Target, the ribosome hibernation promoting factor from Pseudomonadota: MQILVTGKHFDVTQATHQHITEKLKRLGRYMDDSASAHVVLQLEKARCLAEGTITAKGTRLHASAETKDMYSAIDSMAIKIERQVLKHKNKISSHHRDEDALKIKEET

Starting minibinder, 76 residues: SPELELILSDIGEIIRDLRKRNNSPELREAYAKYQVAAAMAKKGDPGLEPEIYDIAIDIFDLLETIVEREAEEANQ

The two are predicted to dock like this:
């Protein structure tokens, strides 16, 4: 998965970039290999914003988190995206369950 | 499924990290749900996968609540 990190009004450190990469690379194993991520970080005096967009074929996921600590913001954003990925995969699985239910009903 | 094992491994790591600093009812519930999901995944029954995904979503919902509450408290 290709990961792009942009810092608004500051340079993203290598440690921060590596933290984001580690959090999001596991997500790439749940999605298509062609998936890409764009993470935007914004640092204000008292607040840190982390905003992530995952783009894959037929799917676009977005989440953000704002906390006092940049690593906490990144972690919270990643948790929100992982939840959306699981909801997306469960929606596909639900369609299979609904189809199987129709089969059972039809056979009765 | 290798995918569900990765997801559950991620959940386990998040819970272990949060337990170092959090003892909320939501975290205890997340841990209990995690134990159920892990036991179901260990059986290796593909028919259980939709239910395991449902449990995992519930766990992430609890984890999101915990992290957002921590952010609000730290802001004070």
């Amino acid at each position: 998965m290709q990961i792009l990190v942009t810092g608004k009004h500051f340079d993203v450190t290598q440690a921060t970039h590596q933290h984001i990469t580690e959090k999001l690379k596991r997500l790439g194993r749940y999605m298509d290999d062609s998936a890409s991520a764009h993470v935007v970080l914004q640092l204000e005096k008292a607040r840190c914003l982390a905003e992530g967009t995952i783009t894959a074929k037929g799917t676009r996921l977005h989440a953000s988190a704002e906390t006092k600590d940049m690593y906490s913001a990144i972690d919270s954003m990643a948790i929100k995206i992982e939840r959306q990925v699981l909801k997306h995969k469960n929606k596909i699985s639900s369609h299979h369950r609904d189809e199987d239910a129709l089969k059972i009903k039809e056979e009765t | 499924s290798p995918e569900l094992e990765l997801i559950l491994s991620d959940i386990g790591e998040i819970i272990r990290d949060l337990r170092k600093r959090n003892n909320s009812p939501e975290l205890r519930e997340a841990y209990a749900k995690y134990q159920v999901a892990a036991a179901m995944a260990k059986k290796g029954d593909p028919g259980l996968e939709p239910e395991i995904y449902d449990i995992a979503i519930d766990i992430f919902d609890l984890l999101e609540t915990i992290v957002e509450r921590e952010a609000e408290e730290a802001n004070q």

The site lies mainly on two target helices, one bearing R26, R29 and Y30 and the other running through S72 to N90. Hydrophobic I79 and L86 sit among charged residues, including K80, E82, R83 and K89, while strand residues R47 and T67 and loop residue K68 lie at one end. The binder's first helix reaches both target helices, and its third runs along the one bearing I79. Nothing here is measured experimentally: the structures are predicted, and a model's rating of the interface decides each outcome.

Every mutation is in the binder, and each variant is compared with the parent sequence, the best design up to that point.

## Variant 1: P50→D and I57→Q

With P50→D and I57→Q, both in the third helix, the variant scores level with the parent sequence. Position 50 loses its packing against target R97 and only grazes N90. Binder I57 lies against target L86, K87 and N90; glutamine keeps L86 and hydrogen-bonds to R83. The new polar contact may offset lost packing, but the two mutations cannot be judged separately.

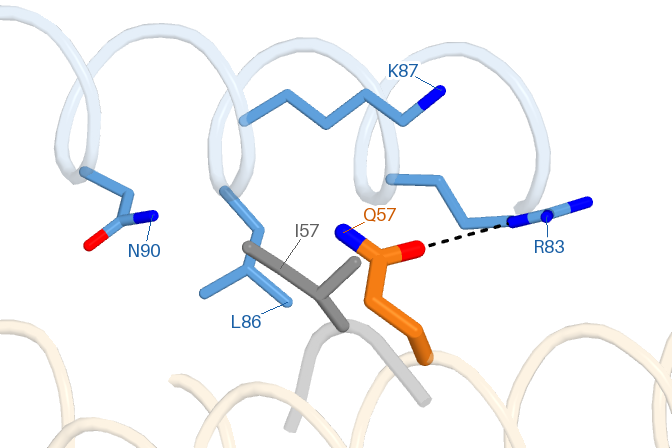
I57→Q beside target R83, L86, K87 and N90, with the old side chain gray, the new one orange and target residues blue. In every panel, a dashed line is a polar contact in that particular model; the text goes by what most predictions agree on, which may be fewer bonds.

## Variant 2: E68→P

E68→P leaves predicted affinity essentially unchanged. This glutamate, late in the third helix, forms a salt bridge with target K80, whereas proline only brushes T67 and S76. Proline usually disrupts helices, but binder E72 gains a salt bridge with target R47, which may compensate.

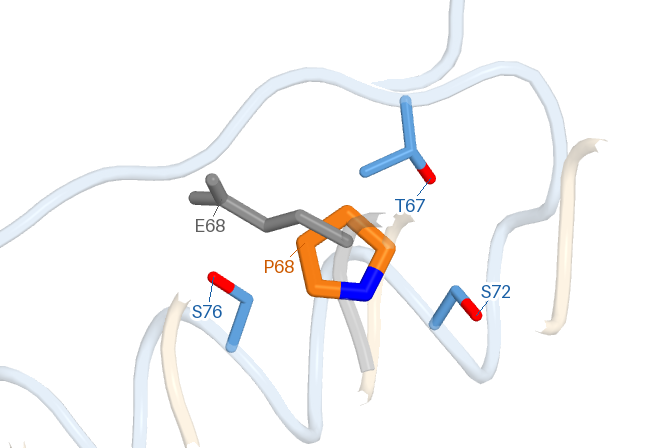
E68→P near target T67, S72 and S76, with the old binder laid onto the new pose.

## Variant 3: D10→S and D61→E

The pair D10→S and D61→E scores above the parent sequence. In the first helix, D10 forms a salt bridge with target R26 and a hydrogen bond with Y30, but sits near the like charge of E82. Neutral serine hydrogen-bonds to both R26 and E82. In the third helix, E61 packs against target R83 without the salt bridge D61 made. Relief of charge repulsion is a plausible cause, though neither mutation is tested alone. Both are carried forward.

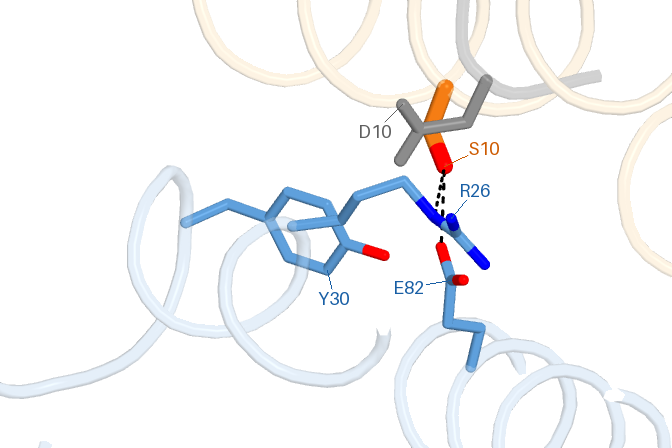
D10→S among target R26, Y30 and E82.

## Variant 4: E72→Q

Predicted affinity falls with E72→Q. In the current parent sequence, this glutamate at the end of the third helix has a salt bridge to target R47 and a backbone hydrogen bond to K68. Glutamine is similar in size but uncharged, and holds no lasting contact, suggesting that the charge anchors this end of the helix.

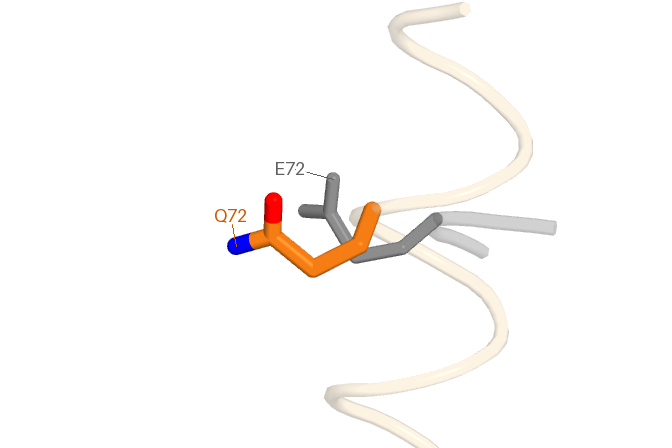
E72→Q, with the old binder laid onto the new pose and no target residue near enough to draw.

## Variant 5: F60→W

F60→W is much less likely to bind, by the model. Binder F60 sits midway along the third helix, against target I79, E82, R83 and L86. With tryptophan, the complex cannot be placed with confidence, so there are no new contacts to interpret. The larger ring probably does not fit.

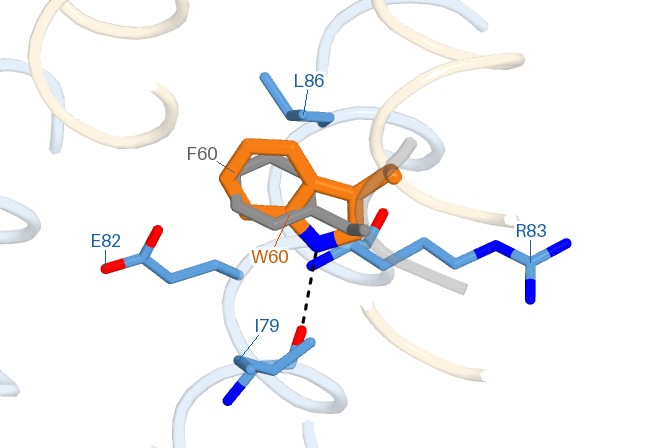
F60→W beside target I79, E82, R83 and L86.

## Variant 6: F60→L

F60→L raises predicted affinity sharply. Leucine touches the same four target residues, I79, E82, R83 and L86, so the identity of the contacts does not explain the gain. Taken with the tryptophan result, it suggests a hydrophobic space of limited size that suits a compact aliphatic group better than a rigid ring. L60 joins the parent sequence.

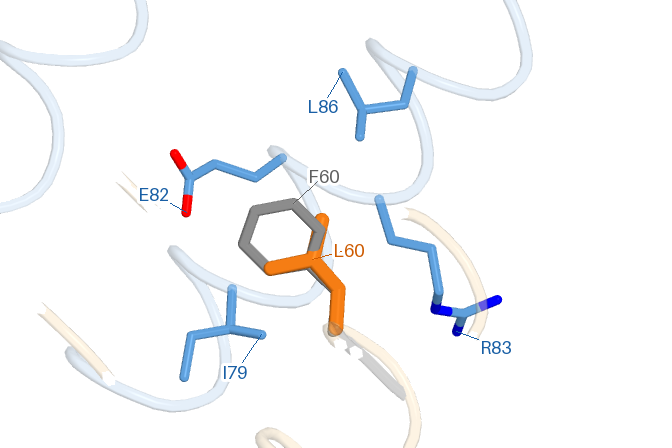
F60→L against target I79, E82, R83 and L86.

## Variant 7: V67→A

The V67→A variant scores far below the parent sequence. Valine, on the third helix, rests against target S72 and S76; alanine loses both and barely reaches I79. Binder E68 also loses its packing on target S76. These small serines probably leave room that valine's branches fill and a lone methyl group cannot.

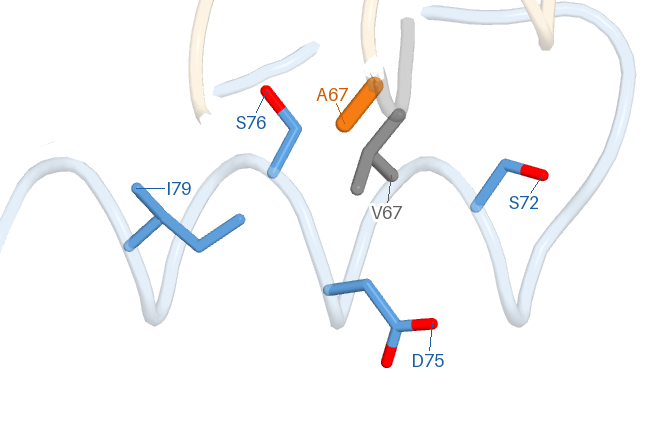
V67→A near target S72, D75, S76 and I79.

## Variant 8: Y53→S and L63→S

Together, Y53→S and L63→S are inferior by the score. Binder Y53 covers target L86, K89 and N90, while serine offers only a hydrogen bond to N90, and neighbouring D54 loses its own bond to that residue. Binder S63 still touches target I79, with less nonpolar surface than leucine. Either loss of packing along the third helix could be responsible.

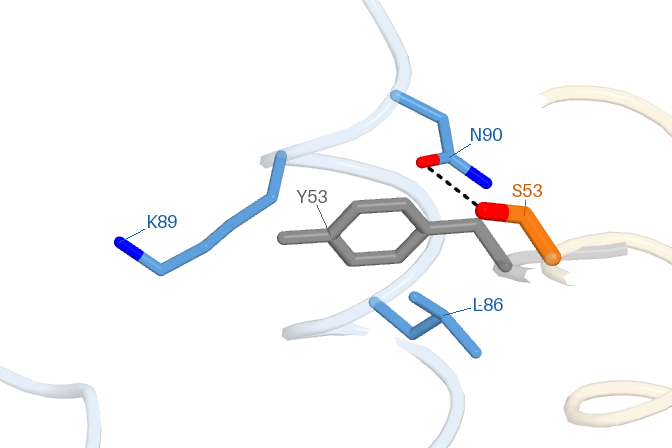
Y53→S beside target L86, K89 and N90.

## Variant 9: D54→N

By the model, D54→N is about as likely to bind as the parent sequence. Aspartate and asparagine both hydrogen-bond to target N90 from the third helix. An amide partner does not require a charge, which may explain the tolerance.

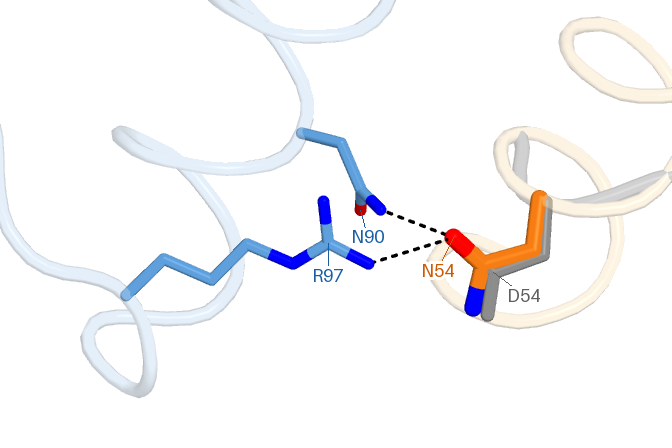
D54→N near target N90 and R97.

## Variant 10: A71→M

Predicted affinity drops steeply with A71→M. Alanine, late in the third helix, packs against target T67. Methionine reaches S72 as well, but binder L60 loses target I79, V67 loses S72, and E68 loses a hydrogen bond to S76. The long side chain appears to unseat the helix, costing more than it adds.

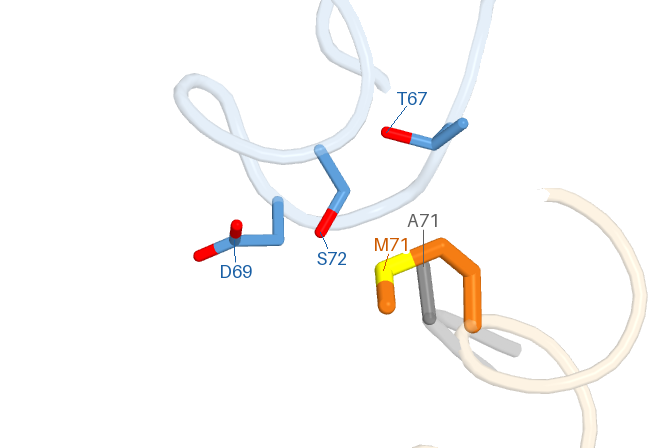
A71→M near target T67, D69 and S72.

## Variant 11: G47→W

G47→W makes no appreciable difference to the score. Glycine, early in the third helix, only skims target R97, and tryptophan forms no persistent contact. Even a large change in size seems to matter little on the fringe of the interface.

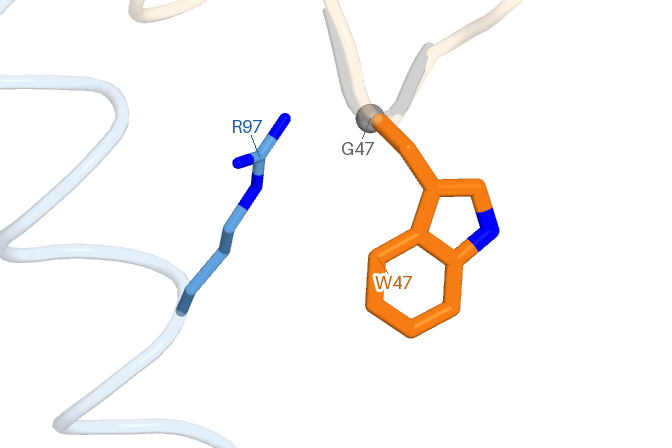
G47→W near target R97.

## Variant 12: S10→Q and E64→F

Combining S10→Q and E64→F gives a variant far inferior by the score. In the parent sequence, S10 hydrogen-bonds to target E82, and third-helix E64 lies against I79, K80 and R83, forming a salt bridge with the last. The variant has no reliably predicted binding arrangement. Both replacements add bulk and could crowd the interface, but neither can be singled out.

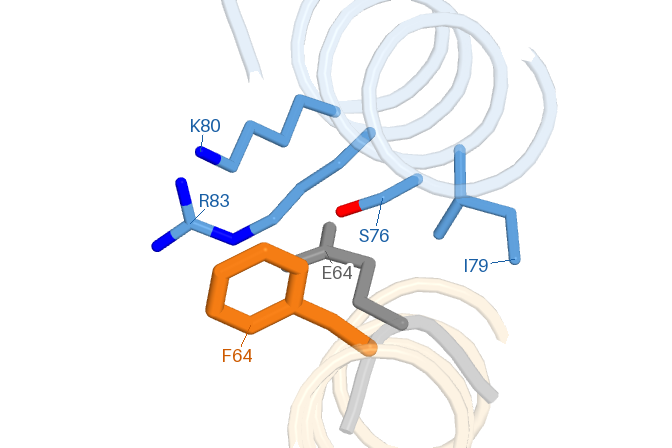
E64→F beside target S76, I79, K80 and R83.

## Variant 13: A71→V

A71→V scores below the parent sequence. Valine gives up alanine's contact with target T67 and meets K68, D69 and S72 instead. As with methionine, a larger residue touches more of the target yet fares worse, which suggests that space here is tight.

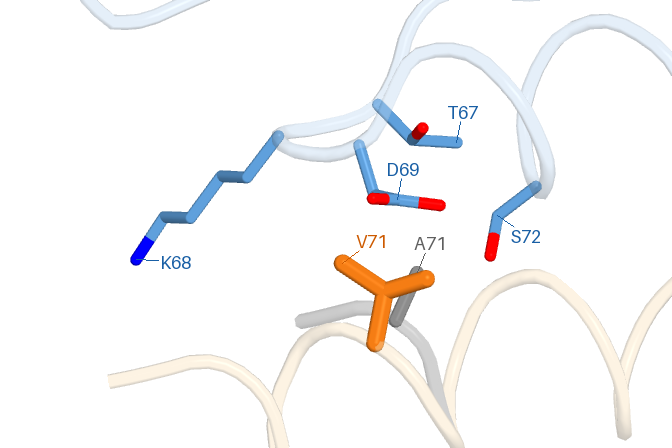
A71→V among target T67, K68, D69 and S72.

## Variant 14: L60→H

With L60→H, predicted affinity falls a long way. Histidine retains target I79, E82, R83 and L86 and adds a hydrogen bond to E82. However, binder S10 loses its bond to that glutamate, and I14 loses contact with target I79. A polar ring is probably a poor match between two hydrophobic side chains, consistent with the preference for leucine over the other rings.

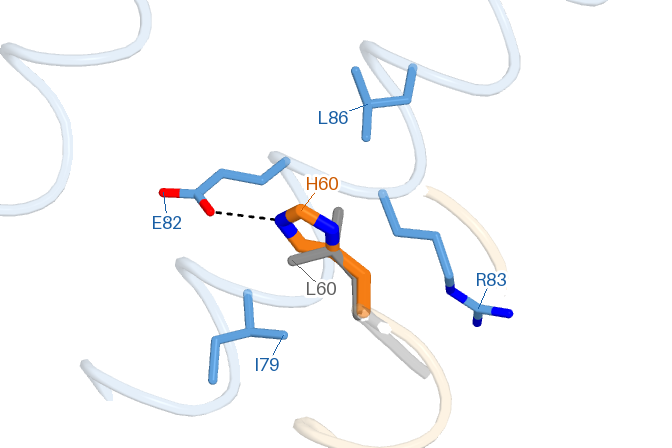
L60→H against target I79, E82, R83 and L86.

## Variant 15: E3→Y

The model rates E3→Y less likely to bind. At the start of the first helix, glutamate forms a salt bridge with target K89. Tyrosine packs against K89 and Y30 but has no negative charge, and the added aromatic contact apparently fails to replace the ion pair.

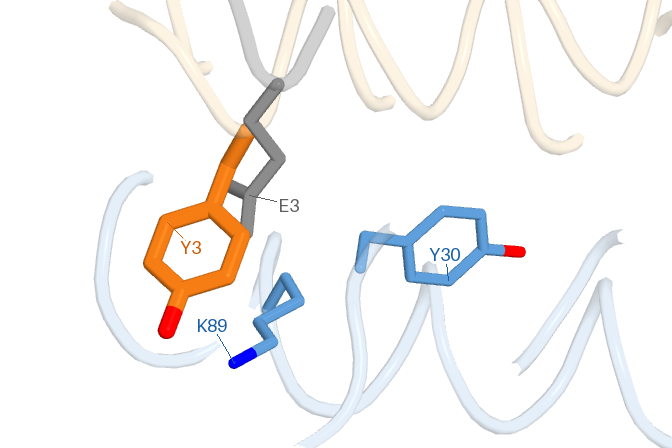
E3→Y beside target Y30 and K89.

## Variant 16: E64→S

E64→S is superior by the score. Serine keeps the packing against target I79 and K80 while giving up glutamate's contact and salt bridge with R83. That arginine now packs against binder E61 and gains a hydrogen bond involving the backbone at binder I57. A smaller residue may let the helices settle together more favorably. S64 is carried into the parent sequence.

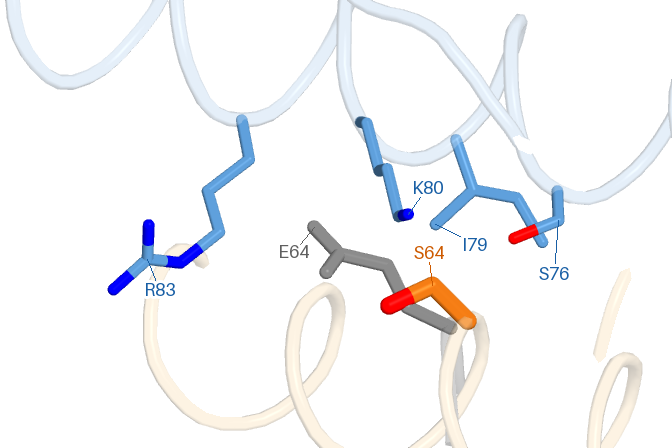
E64→S near target S76, I79, K80 and R83.

## Variant 17: S64→A

Predicted affinity holds steady with S64→A. Alanine packs against target I79 and K80 just as serine does. The comparison suggests that small size, rather than the hydroxyl group, is what suits this position, and the parent sequence keeps serine.

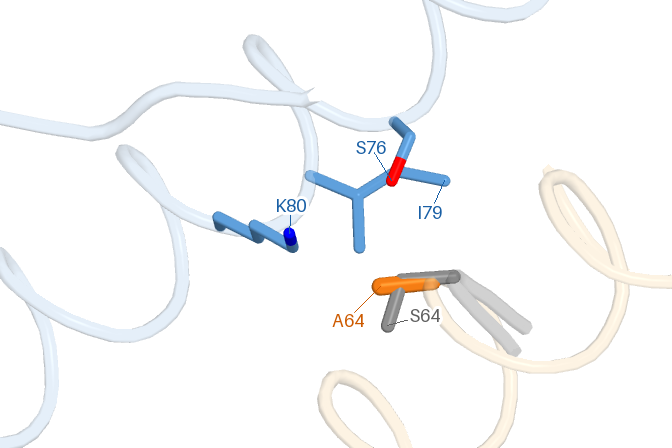
S64→A near target S76, I79 and K80.

## Variant 18: L63→Y

L63→Y scores far below the parent sequence. Tyrosine, like leucine, touches target I79, but binder I14 loses that contact, V67 loses target S76, and the backbone hydrogen bond between binder I57 and target R83 disappears. The bulky ring probably disturbs the packing of both binder helices around I79.

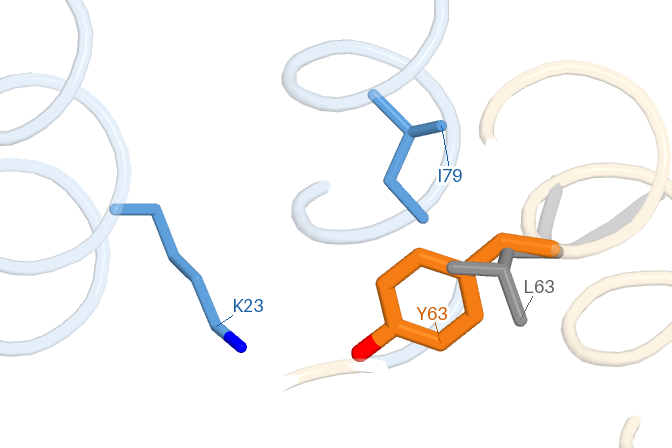
L63→Y near target K23 and I79.

## Variant 19: E26→D

The E26→D variant ties with the parent sequence, or nearly so. This position is in the binder's second helix, and neither acid makes a stable target contact. Binder E13 switches its salt bridge from target R26 to R29, with no evident cost.

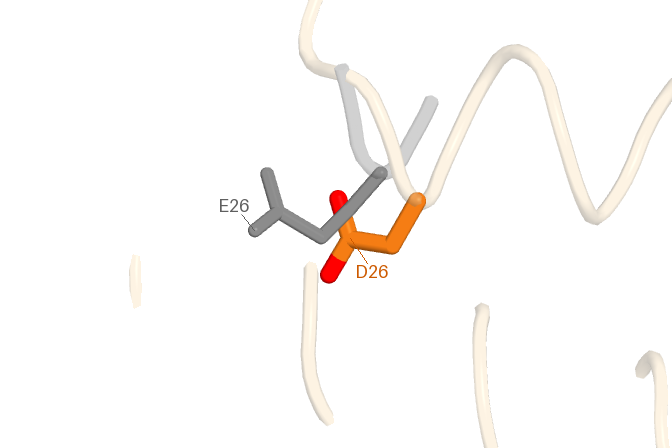
E26→D, with no target residue near enough to draw.

## The resulting design

The best design overall is variant 16, which carries D10→S, F60→L, D61→E and E64→S. It scores far above the starting binder, and its interface is predicted with confidence.

Final sequence: SPELELILSSIGEIIRDLRKRNNSPELREAYAKYQVAAAMAKKGDPGLEPEIYDIAIDILELLSTIVEREAEEANQ

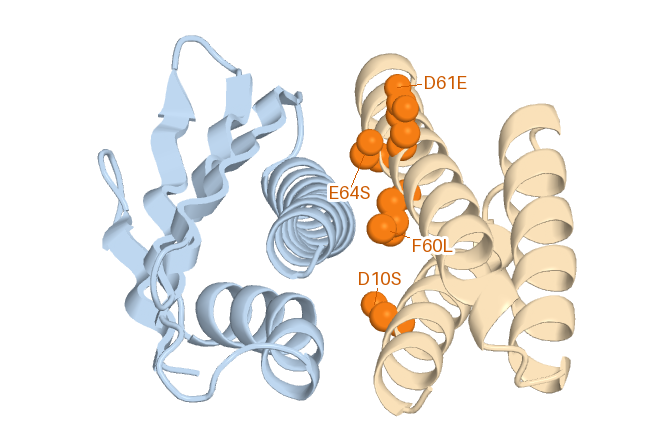
The whole final complex, with the target pale blue, the binder pale orange and the side chains that differ from the start as orange spheres.

## What the target asks of a binder

The predictions favor a closely fitted third helix laid across target I79 and L86. Leucine is the best residue tried at binder position 60, ahead of phenylalanine, while tryptophan and histidine fare very poorly. Binder L63 is preferred to tyrosine beside target I79, and V67 to alanine over target S72 and S76. Small residues suit the apparently tight spots: serine or alanine at position 64, and alanine at 71. Binder I7, I14, Y53 and I57 complete the modelled hydrophobic contact, although none is tested alone.

At the two ends of the interface, the predictions favor negative charge, with binder E3 paired to target K89 and binder E72 to target R47. Nearer the middle, serine at binder position 10 avoids a like charge beside target E82, though its benefit is seen only together with E61. Binder positions 26, 47, 54 and 68 tolerate the replacements tried.

The changes to avoid, by the model, are extra bulk or a polar ring in the closely packed centre, larger residues at binder position 71, shrinking V67, and neutralizing either end glutamate. An added contact or salt bridge is no guarantee of higher predicted affinity; the fit of the whole helix appears to matter more.